The target is the Exportin-2 central domain-containing protein from Eubacteriales, and the sequence shown may be only one domain of it. Its site is built mostly from helices. Greasy residues such as L45, M72, L97, L98, M101, L104, V109 and L112 form the middle, with Y38 and Y65 adding aromatic rings. Charged and polar groups lie among and around them: D92, S94, Q106, Q113 and R116.

Target sequence: MARIEKSKPFVDTLELSDGEKDLQIEIKLDLNSVAHRYRPCQIALVEAEKLAEQNPNDPACLNAYGEAICSMFQLIFGEVNTEKIMEFYEDDYSTMLLDLMPYLAQTIVPALQAERERKISQAKHARRFLR

The binder is a minibinder of 80 residues, and its first two helices make the contacts. On helix 1, F14 and F18 sit among the greasy target residues, while Y17 uses its side chain to hydrogen-bond the backbone of A105. On helix 2, F40 packs on L98, M101 and P102, and K47 forms a salt bridge with D92.

Starting binder: SEFEQAERHAIRLFLHYFRGLELLSPEERRRILAALLALFEAMRAVKAVRRRRGREGRRARREAERRLREALEAAREFER

The predicted pose of the binder on its target:
Amino acid sequence: MARIEKSKPFVDTLELSDGEKDLQIEIKLDLNSVAHRYRPCQIALVEAEKLAEQNPNDPACLNAYGEAICSMFQLIFGEVNTEKIMEFYEDDYSTMLLDLMPYLAQTIVPALQAERERKISQAKHARRFLR
Amino acid sequence: SEFEQAERHAIRLFLHYFRGLELLSPEERRRILAALLALFEAMRAVKAVRRRRGREGRRARREAERRLREALEAAREFER
């Protein structure tokens, strides 16, 4: 017997603080759509790597990598939340990366992988019963 | 600088880790995640000692930078 369940959105609350100000953002993410929407991030990364190969000390290289990560933030957090995050950190880009990249790596990516594995398992069970 | 190189590699490795949801085995994911976390920790250590002064501060900065080089070297394994 096969069971197919509709995917639930990933929901989380992220609080950022620098000791003087706080920012709270709400995350609601359709995990199934993310894999289809990461291509702009991939394209931006390729462009950043081309610049770094040509002139690694050019400030434009860091800006290009920044655009790639901005695309990733927009994909995960949405445009409104990404604007709030960028405003919260202002020019302290390295602190922003060190605060947010571990969250993405340890929380978001595993959730994406788990949802993908769940969908693959469901598709295999459905095919078996329909054949 | 080594820190700037580490920032670029952290972003690159993260996007590879993120993109690799369909292509990476669980073992590969764990290895990349471990390298990412080590790189993040080494970067934090550099920031924490960046403004320390004197002879002890110089030693702390050199040690933090050495650990960053090691984390970056390990992270470059995944450039393929």

Everything below, structures and outcomes alike, is a computer's prediction; nothing here has been measured. Each step applies its edits to the running best, which changes only when a step scores above it.

Q: Two edits fall on helix 1 of the starting design. L15I reshapes a greasy side chain, and F18Y adds a hydroxyl to an aromatic ring. How does the pair score?

A: It scores below the starting design, which remains the running best. L15 packs on the target's L45 and A68; I15 packs on L45 and V46. F18 touches V34, Y38, M72, L75, V109 and L112, whereas Y18 keeps only Y38, V109 and L112 and adds Q42. A likely reason is that the hydroxyl makes the ring less suited to such greasy surroundings, though the two edits can't be separated.

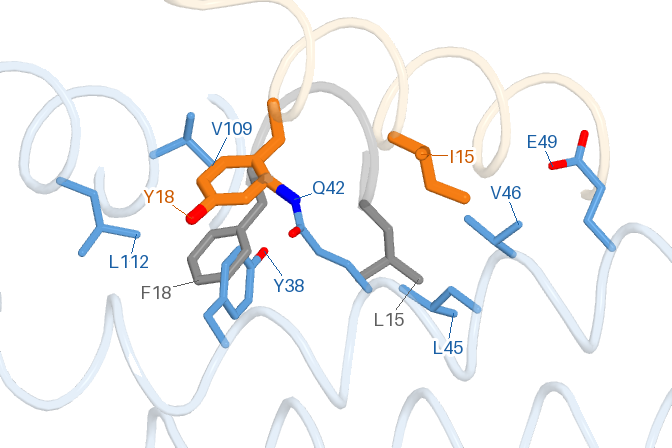
Close-up of L15I and F18Y, with the old side chains in gray, the new ones in orange and target residues including Y38, Q42, L45, V109 and L112 in blue. The close-ups each come from a single predicted structure, whose polar contacts are dashed; only those that persist from model to model count as bonds in the text.

Q: The next step makes three edits on helix 1: Q5R, R19D and L21Y. One adds a positive charge, one reverses a charge, and one swaps a greasy chain for a larger aromatic with a hydroxyl. Does the design gain or lose?

A: This version outperforms the starting design in silico and becomes the running best. R19 only packs on the target's Y38, but D19 forms a salt bridge with R39 and packs on Q42. L21 touches V109, L112 and Q113; Y21 keeps V109 and Q113 and exchanges L112 for P110. R5, like Q5, has no lasting contact. The new pairing of opposite charges at D19 probably helps, but the share due to each edit is unknown.

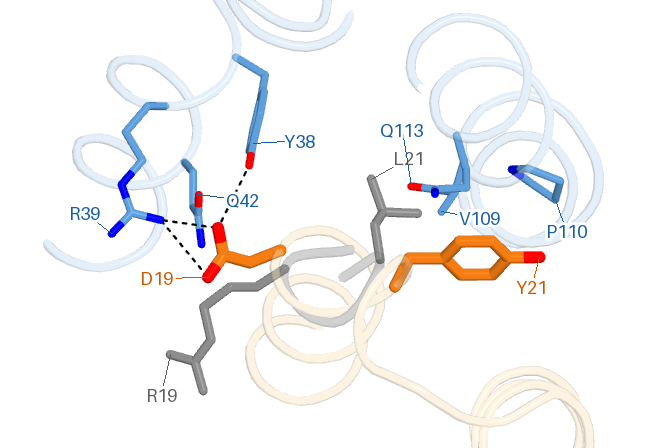
Close-up of R19D and L21Y, with the old binder laid onto the new pose and target residues including R39, Q42, V109, P110 and Q113 drawn.

Q: Now E7D shortens an acid on helix 1, while L37F and F40I on helix 2 exchange one greasy side chain for another. Where does this leave the design?

A: Below the running best, which is kept. E7 hydrogen-bonds and packs on the target's S94; D7 hydrogen-bonds Y65 instead. F37 keeps L37's contacts with P102 and Q106, and I40 keeps F40's with L98, M101 and P102. The losses come from unedited neighbors, as L33 drops A105 and Q106 and R44 no longer packs on L98. Isoleucine is smaller than phenylalanine and may fill the space at 40 less well, but that is only one candidate among three edits.

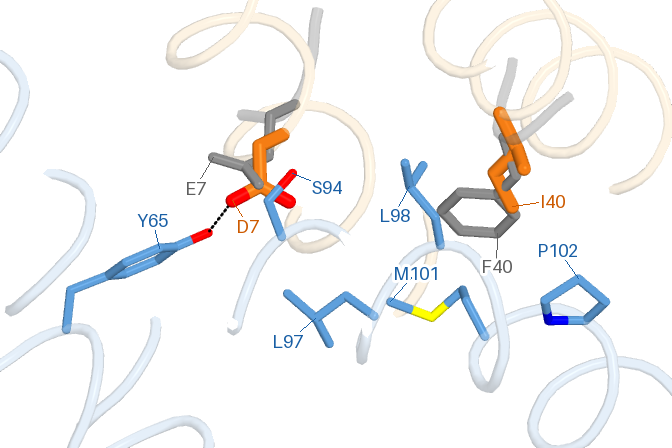
Close-up of E7D and F40I, with target residues including Y65, S94, L98, M101 and P102 drawn.

Q: E7L replaces an acid with a greasy chain on helix 1, and M43W puts a large aromatic on helix 2. What happens to the score?

A: It falls far below that of the running best, so neither edit is carried forward. E7 holds the target's S94, while L7 packs on L97. M43 packs on L98, and W43 reaches both S94 and L98. Away from the edits, R8 gains A52, I11 loses L97, and D19 loses its salt bridge with R39. That lost charge pair may contribute, but the contacts don't explain so large a drop.

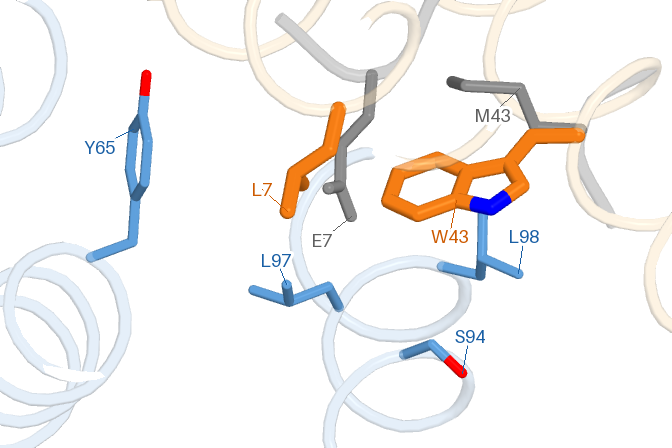
Close-up of E7L and M43W, with target residues Y65, S94, L97 and L98 drawn.

Q: Four edits arrive together. On helix 1, Y17F removes a hydroxyl and F18Y adds one; on helix 2, L33E introduces an acid and K47F replaces a positive charge with a ring. How does the combination compare?

A: It underperforms the running best by a wide margin in silico, and the running best stands. Before the edits, Y17 bonds to the backbone of the target's A105, F18 packs on Y38, V109 and L112, L33 packs on A105 and Q106, and K47 pairs with D92. Afterward the prediction gives no trustworthy placement for the edited residues, so their new contacts can't be read. Losing the lysine's charge opposite D92 is a plausible cost, but the blame can't be divided.

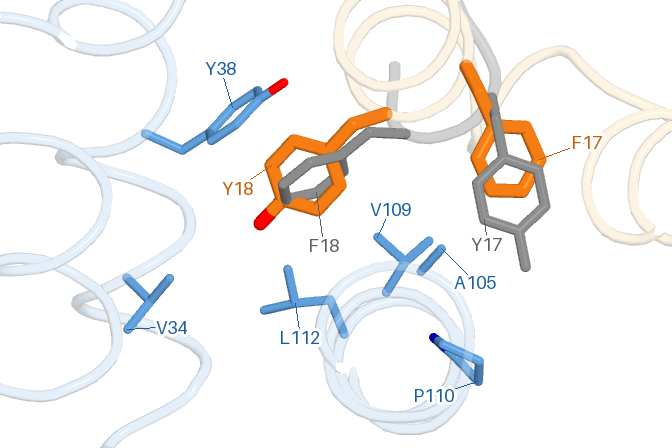
Close-up of Y17F and F18Y, with target residues including Y38, A105, V109 and L112 drawn.

Q: R8A and D19L on helix 1 remove two charges, while K47R on helix 2 keeps a positive charge in a different shape. Better or worse than the running best?

A: Much worse by prediction, and the running best is unchanged. R8 packs on the target's E49 and E53 and forms a salt bridge with E53; A8 has no lasting contact. L19 gains packing on Y38, C41 and L45, and its own backbone hydrogen-bonds Q42, but the salt bridge with R39 is gone. R47 hydrogen-bonds T95 without keeping K47's salt bridge to D92. The likeliest reason is the loss of charge pairs, which the added greasy contacts don't offset.

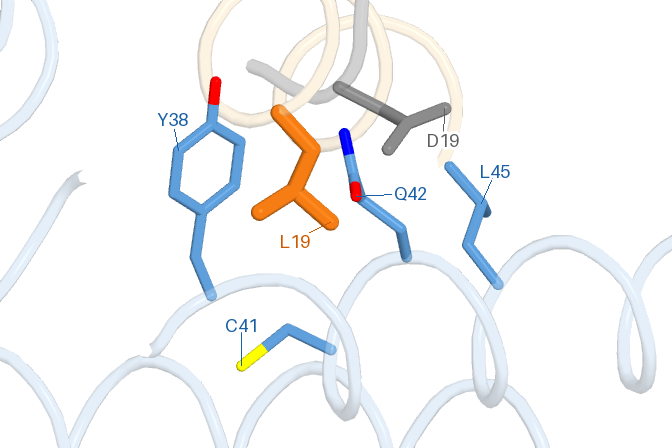
Close-up of D19L, with the old binder laid onto the new pose and target residues Y38, C41, Q42 and L45 drawn.

Q: Three helix 1 edits come next. E7F turns an acid into an aromatic, F14I shrinks a ring to a branched chain, and Y21D turns a large aromatic into a small acid. Does the design hold up?

A: It doesn't: the step scores far below the running best, which is retained. F14 packs on the target's M101, L104, A105 and V109, and I14 keeps only M101. Y21's packing on V109, P110 and Q113 vanishes, leaving a hydrogen bond from D21's backbone to R116. F7 trades S94 for L97, and Y17 loses A105 altogether. The smaller side chain at 14 probably leaves greasy surface uncovered, although all three edits may matter.

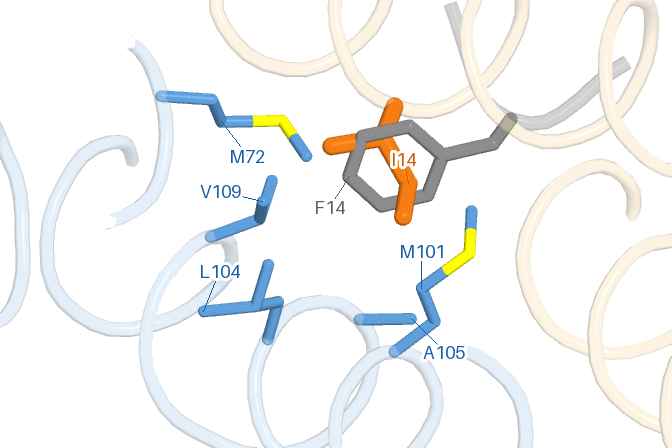
Close-up of F14I, with target residues M72, M101, L104, A105 and V109 drawn.

Q: Both edits are now on helix 2. L36Y enlarges a greasy residue into an aromatic, and R44A cuts a long charged side chain down to a methyl group. What is the result?

A: The step lands far below the running best, and both edits are dropped. L36 makes only fleeting contact with the target's A105, while Y36 packs on M101 and A105. R44 packs on L98 and its side chain hydrogen-bonds that residue's backbone; A44 does neither. E7 and Y17 also lose their hydrogen bonds to S94 and A105. Alanine's side chain can't form hydrogen bonds, which may explain part of the fall, but L36Y could share the blame.

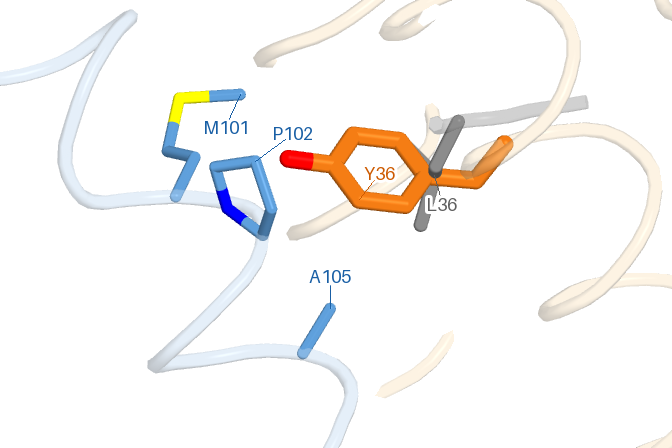
Close-up of L36Y, with target residues M101, P102 and A105 drawn.

Q: L15F puts a bulkier ring on helix 1, and L33D puts an acid on helix 2. Can the interface accommodate them?

A: Not according to the prediction, which puts this design far below the running best; the earlier version continues. L15 lies only lightly against the target's Q42 and V46, while L33 packs on A105 and Q106. With the edits, neither residue has a placement that can be trusted. An acid is a poor replacement for a greasy chain beside A105, which is one possible reason, but the new contacts can't be read and the edits can't be separated.

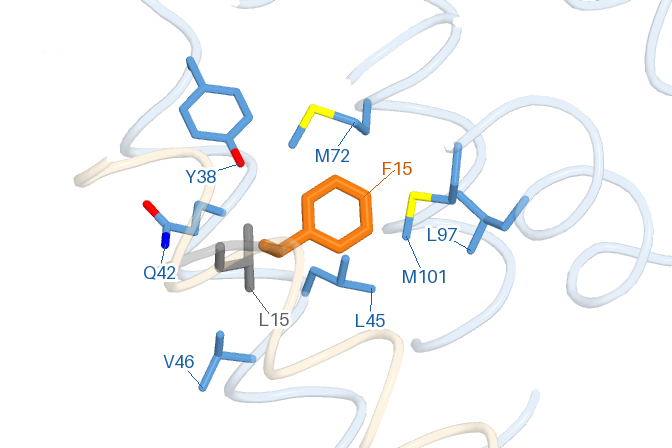
Close-up of L15F, with target residues including Y38, Q42, L45, V46 and M101 drawn.

Q: Helix 1 takes E7Q, which removes a charge, D19W, which replaces a small acid with a large aromatic, and Y21F, which removes a hydroxyl. Helix 2 takes L33I, a change of greasy shape. How do the four fare?

A: Together they drop the design far below the running best, which survives intact. The binder shifts on the target. W19 packs on Y38, C41, M72 and L75 but loses D19's salt bridge with R39. Q7 keeps packing on S94 without the hydrogen bond, F21 exchanges P110 for L112, and I33 only grazes A105. The missing charge pair at 19 is a reasonable suspect, though the shift affects the whole interface.

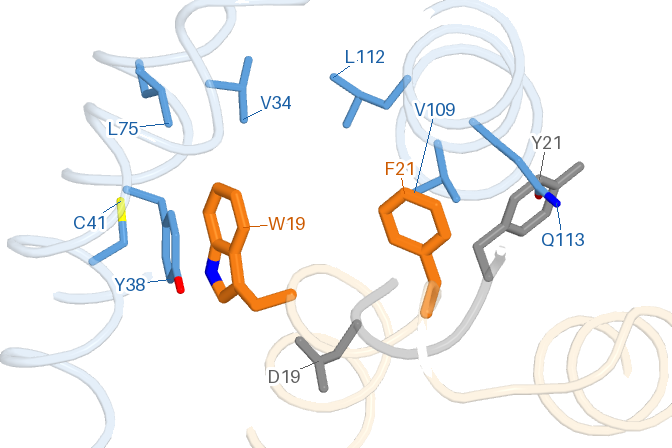
Close-up of D19W and Y21F, with target residues including Y38, C41, L75, V109, L112 and Q113 drawn.

Q: Helix 1 receives E7A, which strips an acid to a methyl group, and Y17H, which exchanges one ring for a smaller, more polar one. Is this an improvement?

A: No; it scores below the running best, which carries on. A7 has no lasting contact in place of E7's hold on the target's S94. H17 keeps Y17's packing on A105 and V109 and the hydrogen bond to A105's backbone, and its own backbone adds one to Q113. Elsewhere, D19 loses its salt bridge with R39, and Y21 leaves V109 and P110 for R116. The broken charge pair may matter, but contacts at 17 itself show no clear fault.

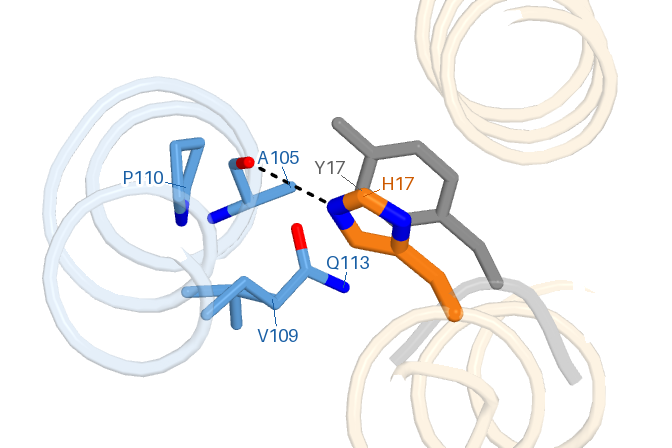
Close-up of Y17H, with target residues A105, V109, P110 and Q113 drawn.

Q: R8N replaces a long positive side chain with a short neutral one, and Y17M replaces an aromatic with a flexible greasy chain, both on helix 1. What does the prediction say?

A: The edited design scores far below the running best, so the sequence is left as it was. N8 hydrogen-bonds the target's E49 and Y65 but loses R8's salt bridge with E53. M17 keeps V109 and loses A105, both the packing and the hydrogen bond. A new salt bridge between R29 and E117 doesn't rescue the score. Asparagine carries no charge to pair with the acids, a likely handicap, but Y17M is an equal suspect.

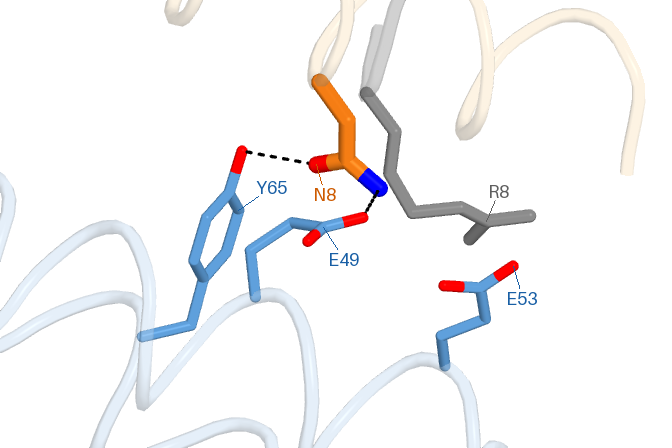
Close-up of R8N, with target residues E49, E53 and Y65 drawn.

Q: E22P puts a proline near the end of helix 1, where an acid was, and M43L swaps one greasy side chain for another on helix 2. Which way does the score move?

A: Upward: the pair outperforms the previous version in silico and is now the running best. P22 gives up E22's salt bridge with the target's R116 and packs on Q113 instead, while L43 stays on L98 as M43 did. Around them, R5 now packs on E53, R8 on A52, and K47 gains a hydrogen bond to S94. These additions may help, but the contacts at the edited positions don't account for the gain.

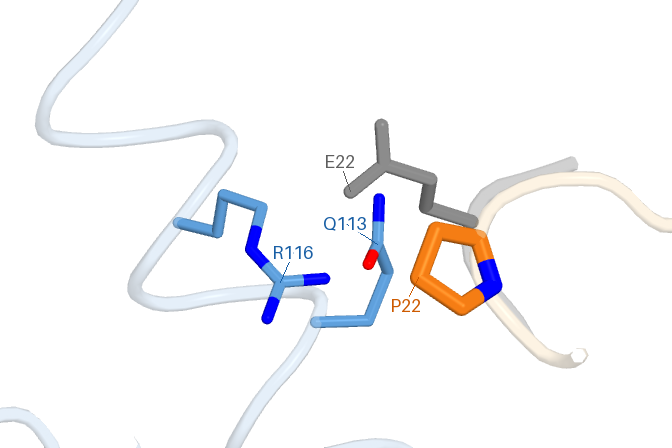
Close-up of E22P, with target residues Q113 and R116 drawn.

Q: Three helix 1 residues change at once: E7P brings in a proline, while F18L and Y21V replace aromatics with smaller greasy chains. How does this compare?

A: Far below the running best, which isn't replaced. P7 has no lasting contact, where E7 reaches the target's S94 and L97. L18 keeps Y38 and V109 but exchanges L112 for Q42, and V21 retains only Q113 of Y21's three partners. R12 gains a salt bridge with E53 as R5 and R8 lose their contacts with that residue. Smaller side chains at 18 and 21 probably cover less greasy surface, though the proline may also be harmful.

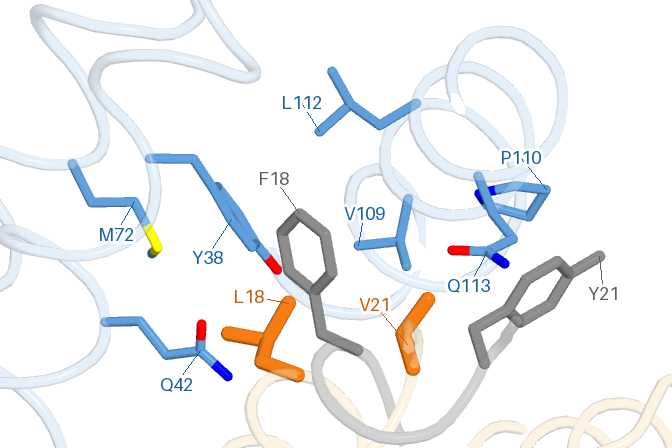
Close-up of F18L and Y21V, with target residues including Y38, Q42, V109, P110, L112 and Q113 drawn.

Q: A6I, E7I and I11V alter helix 1, the second of them turning an acid greasy, and V49A trims a residue on helix 2. Does the set help?

A: It does, scoring above its predecessor and becoming the running best. I7 loses E7's hydrogen bond to the target's S94 but packs on S94, L97 and L98. V11 keeps I11's contacts with L97 and M101. Positions 6 and 49 have no lasting contact before or after. R44 also gains a salt bridge with D99. A greasy side chain suits L97 and L98, a plausible reason, yet the four edits were never separated, and leucine and phenylalanine at 7 fared badly in other company.

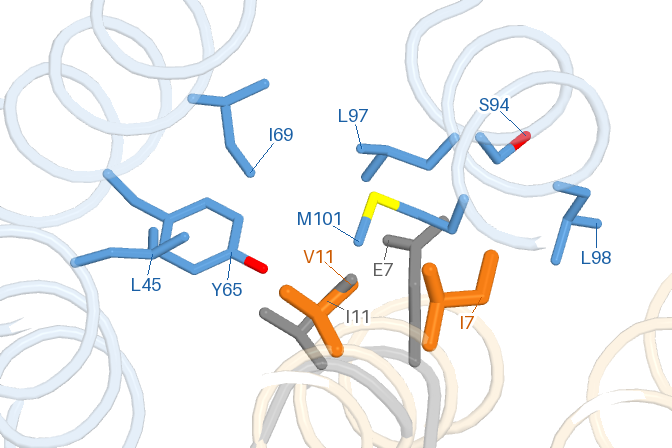
Close-up of E7I and I11V, with target residues including S94, L97, L98 and M101 drawn.

Q: On helix 1, R8A removes a long charged chain, Y17F removes a hydroxyl, and Y21L replaces an aromatic with a smaller greasy residue. What follows?

A: A large predicted loss: the step scores far below the running best, which is kept. A8 still packs on the target's Y65 and exchanges A52 for L62. F17 keeps V109 but loses both its packing on A105 and the hydrogen bond to that residue's backbone. L21 keeps V109 and loses P110 and Q113. Phenylalanine lacks the hydroxyl needed for that hydrogen bond, which may be part of the cost, alongside the other two edits.

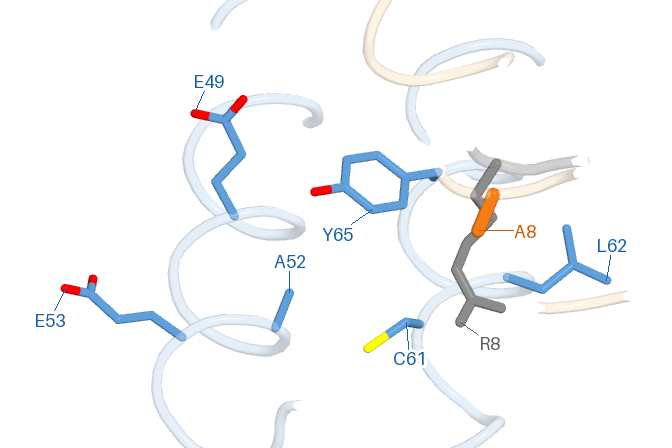
Close-up of R8A, with target residues including E49, A52, E53, L62 and Y65 drawn.

Q: Y21F takes a hydroxyl off helix 1, and L36Q makes a greasy helix 2 residue polar. How much do these edits matter?

A: A great deal by prediction, since the design falls far below the running best and neither is adopted. Y21 packs on the target's V109, P110 and Q113, but F21 has no lasting contact. Position 36 has none before or after. Y17 also loses its packing and hydrogen bond at A105, and R5 loses E53. Removing the hydroxyl makes position 21 less suited to a partly polar setting, perhaps one cause, but L36Q can't be cleared.

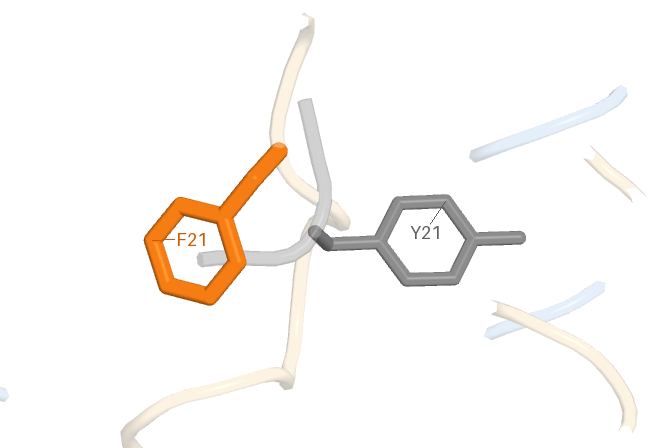
Close-up of Y21F, with the old binder laid onto the new pose and no target residue near enough to be drawn.

Q: I7M and F18S change helix 1, one to a flexible greasy chain and the other to a small polar one, while L36D places an acid on helix 2. Where does the score settle?

A: It settles below the running best, which goes on unchanged. M7 keeps I7's contacts with the target's S94, L97 and L98 and adds Y93. S18 hydrogen-bonds Y38 and packs on Y38 and V109, but loses L112. Position 36 still has no lasting contact, and D19 stops packing on Q42. Serine is much smaller and more polar than phenylalanine, so it probably fits these greasy neighbors less well, though L36D may contribute.

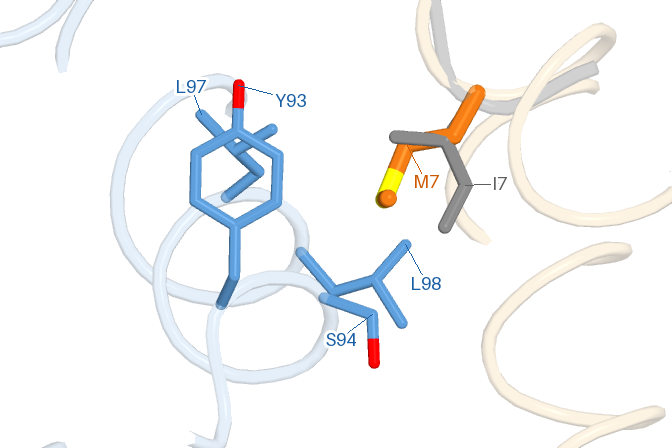
Close-up of I7M, with target residues Y93, S94, L97 and L98 drawn.

Q: F14E and F18Y make two helix 1 aromatics acidic or more polar, while F40L and K47F change a ring to a smaller chain and a positive charge to a ring on helix 2. Does this foursome score above or below?

A: Far below, and the running best holds. E14 hydrogen-bonds the target's Y38 and Q42 but loses L104, A105 and V109. Y18 keeps F18's partners, adds R39, and gains a hydrogen bond from its backbone to Q113. L40 loses L98, and F47 packs on S94 and L98 without K47's salt bridge to D92. An acid among greasy residues at 14 is a likely problem, but four edits share the result.

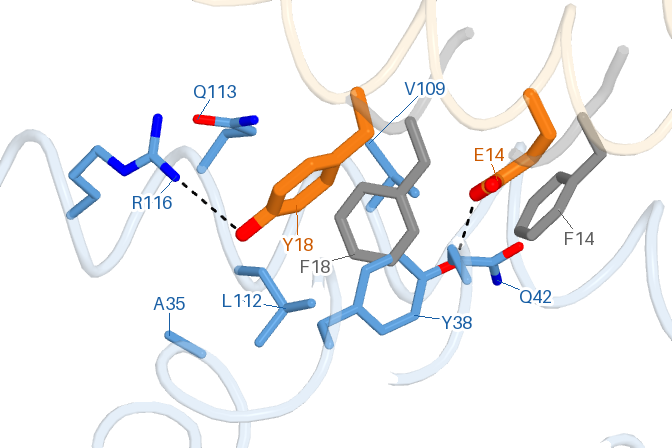
Close-up of F14E and F18Y, with target residues including Y38, Q42, V109, L112 and Q113 drawn.

The overall best is therefore the design carrying Q5R, A6I, E7I, I11V, R19D, L21Y, E22P, M43L and V49A. It scores far above the starting design in silico.

Final binder: SEFERIIRHAVRLFLHYFDGYPLLSPEERRRILAALLALFEALRAVKAARRRRGREGRRARREAERRLREALEAAREFER

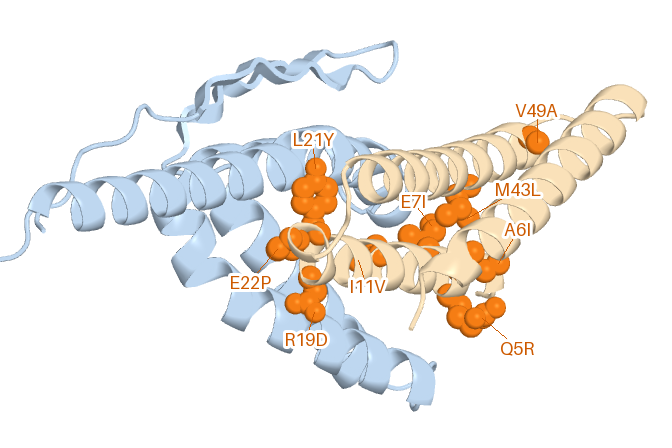
The whole final complex, with the target in pale blue, the binder in pale orange and the side chains that differ from the start as orange spheres.

What does this target want from a binder? The predictions favor large aromatics at the center of helix 1. F14 covers M101, L104, A105 and V109, and F18 meets Y38, V109 and L112; every smaller or more polar replacement tried at either position came in a step that scored lower. Y17 combines packing with a side-chain hydrogen bond to the backbone of A105, and phenylalanine, histidine and methionine all appeared in losing steps. Tyrosine is also favored at 21, beside V109, P110 and Q113.

Helix 2 is predicted to need greasy residues at 33 and 40, with phenylalanine favored at 40. Leucine is favored at 43, against L98. Position 7 tolerates a greasy isoleucine near L97 and L98, but the evidence is mixed because other greasy choices there fell in mixed steps.

Around this core, charge should complement charge. The predictions favor an acid at 19 for R39, a lysine at 47 for D92, and arginines at 8 and 44, near E49 and E53 and near L98 and D99. At 47 even arginine appeared in a losing step, so positive charge alone may not be enough.

What to avoid, on this evidence, is an acid at 14 or 33, shrinking the aromatics, or trading the charged residues at 8, 19, 44 and 47 for neutral ones. These lessons keep their doubt: the edits always came in groups, so no single position has been proven decisive, and whether any of these designs binds remains unknown.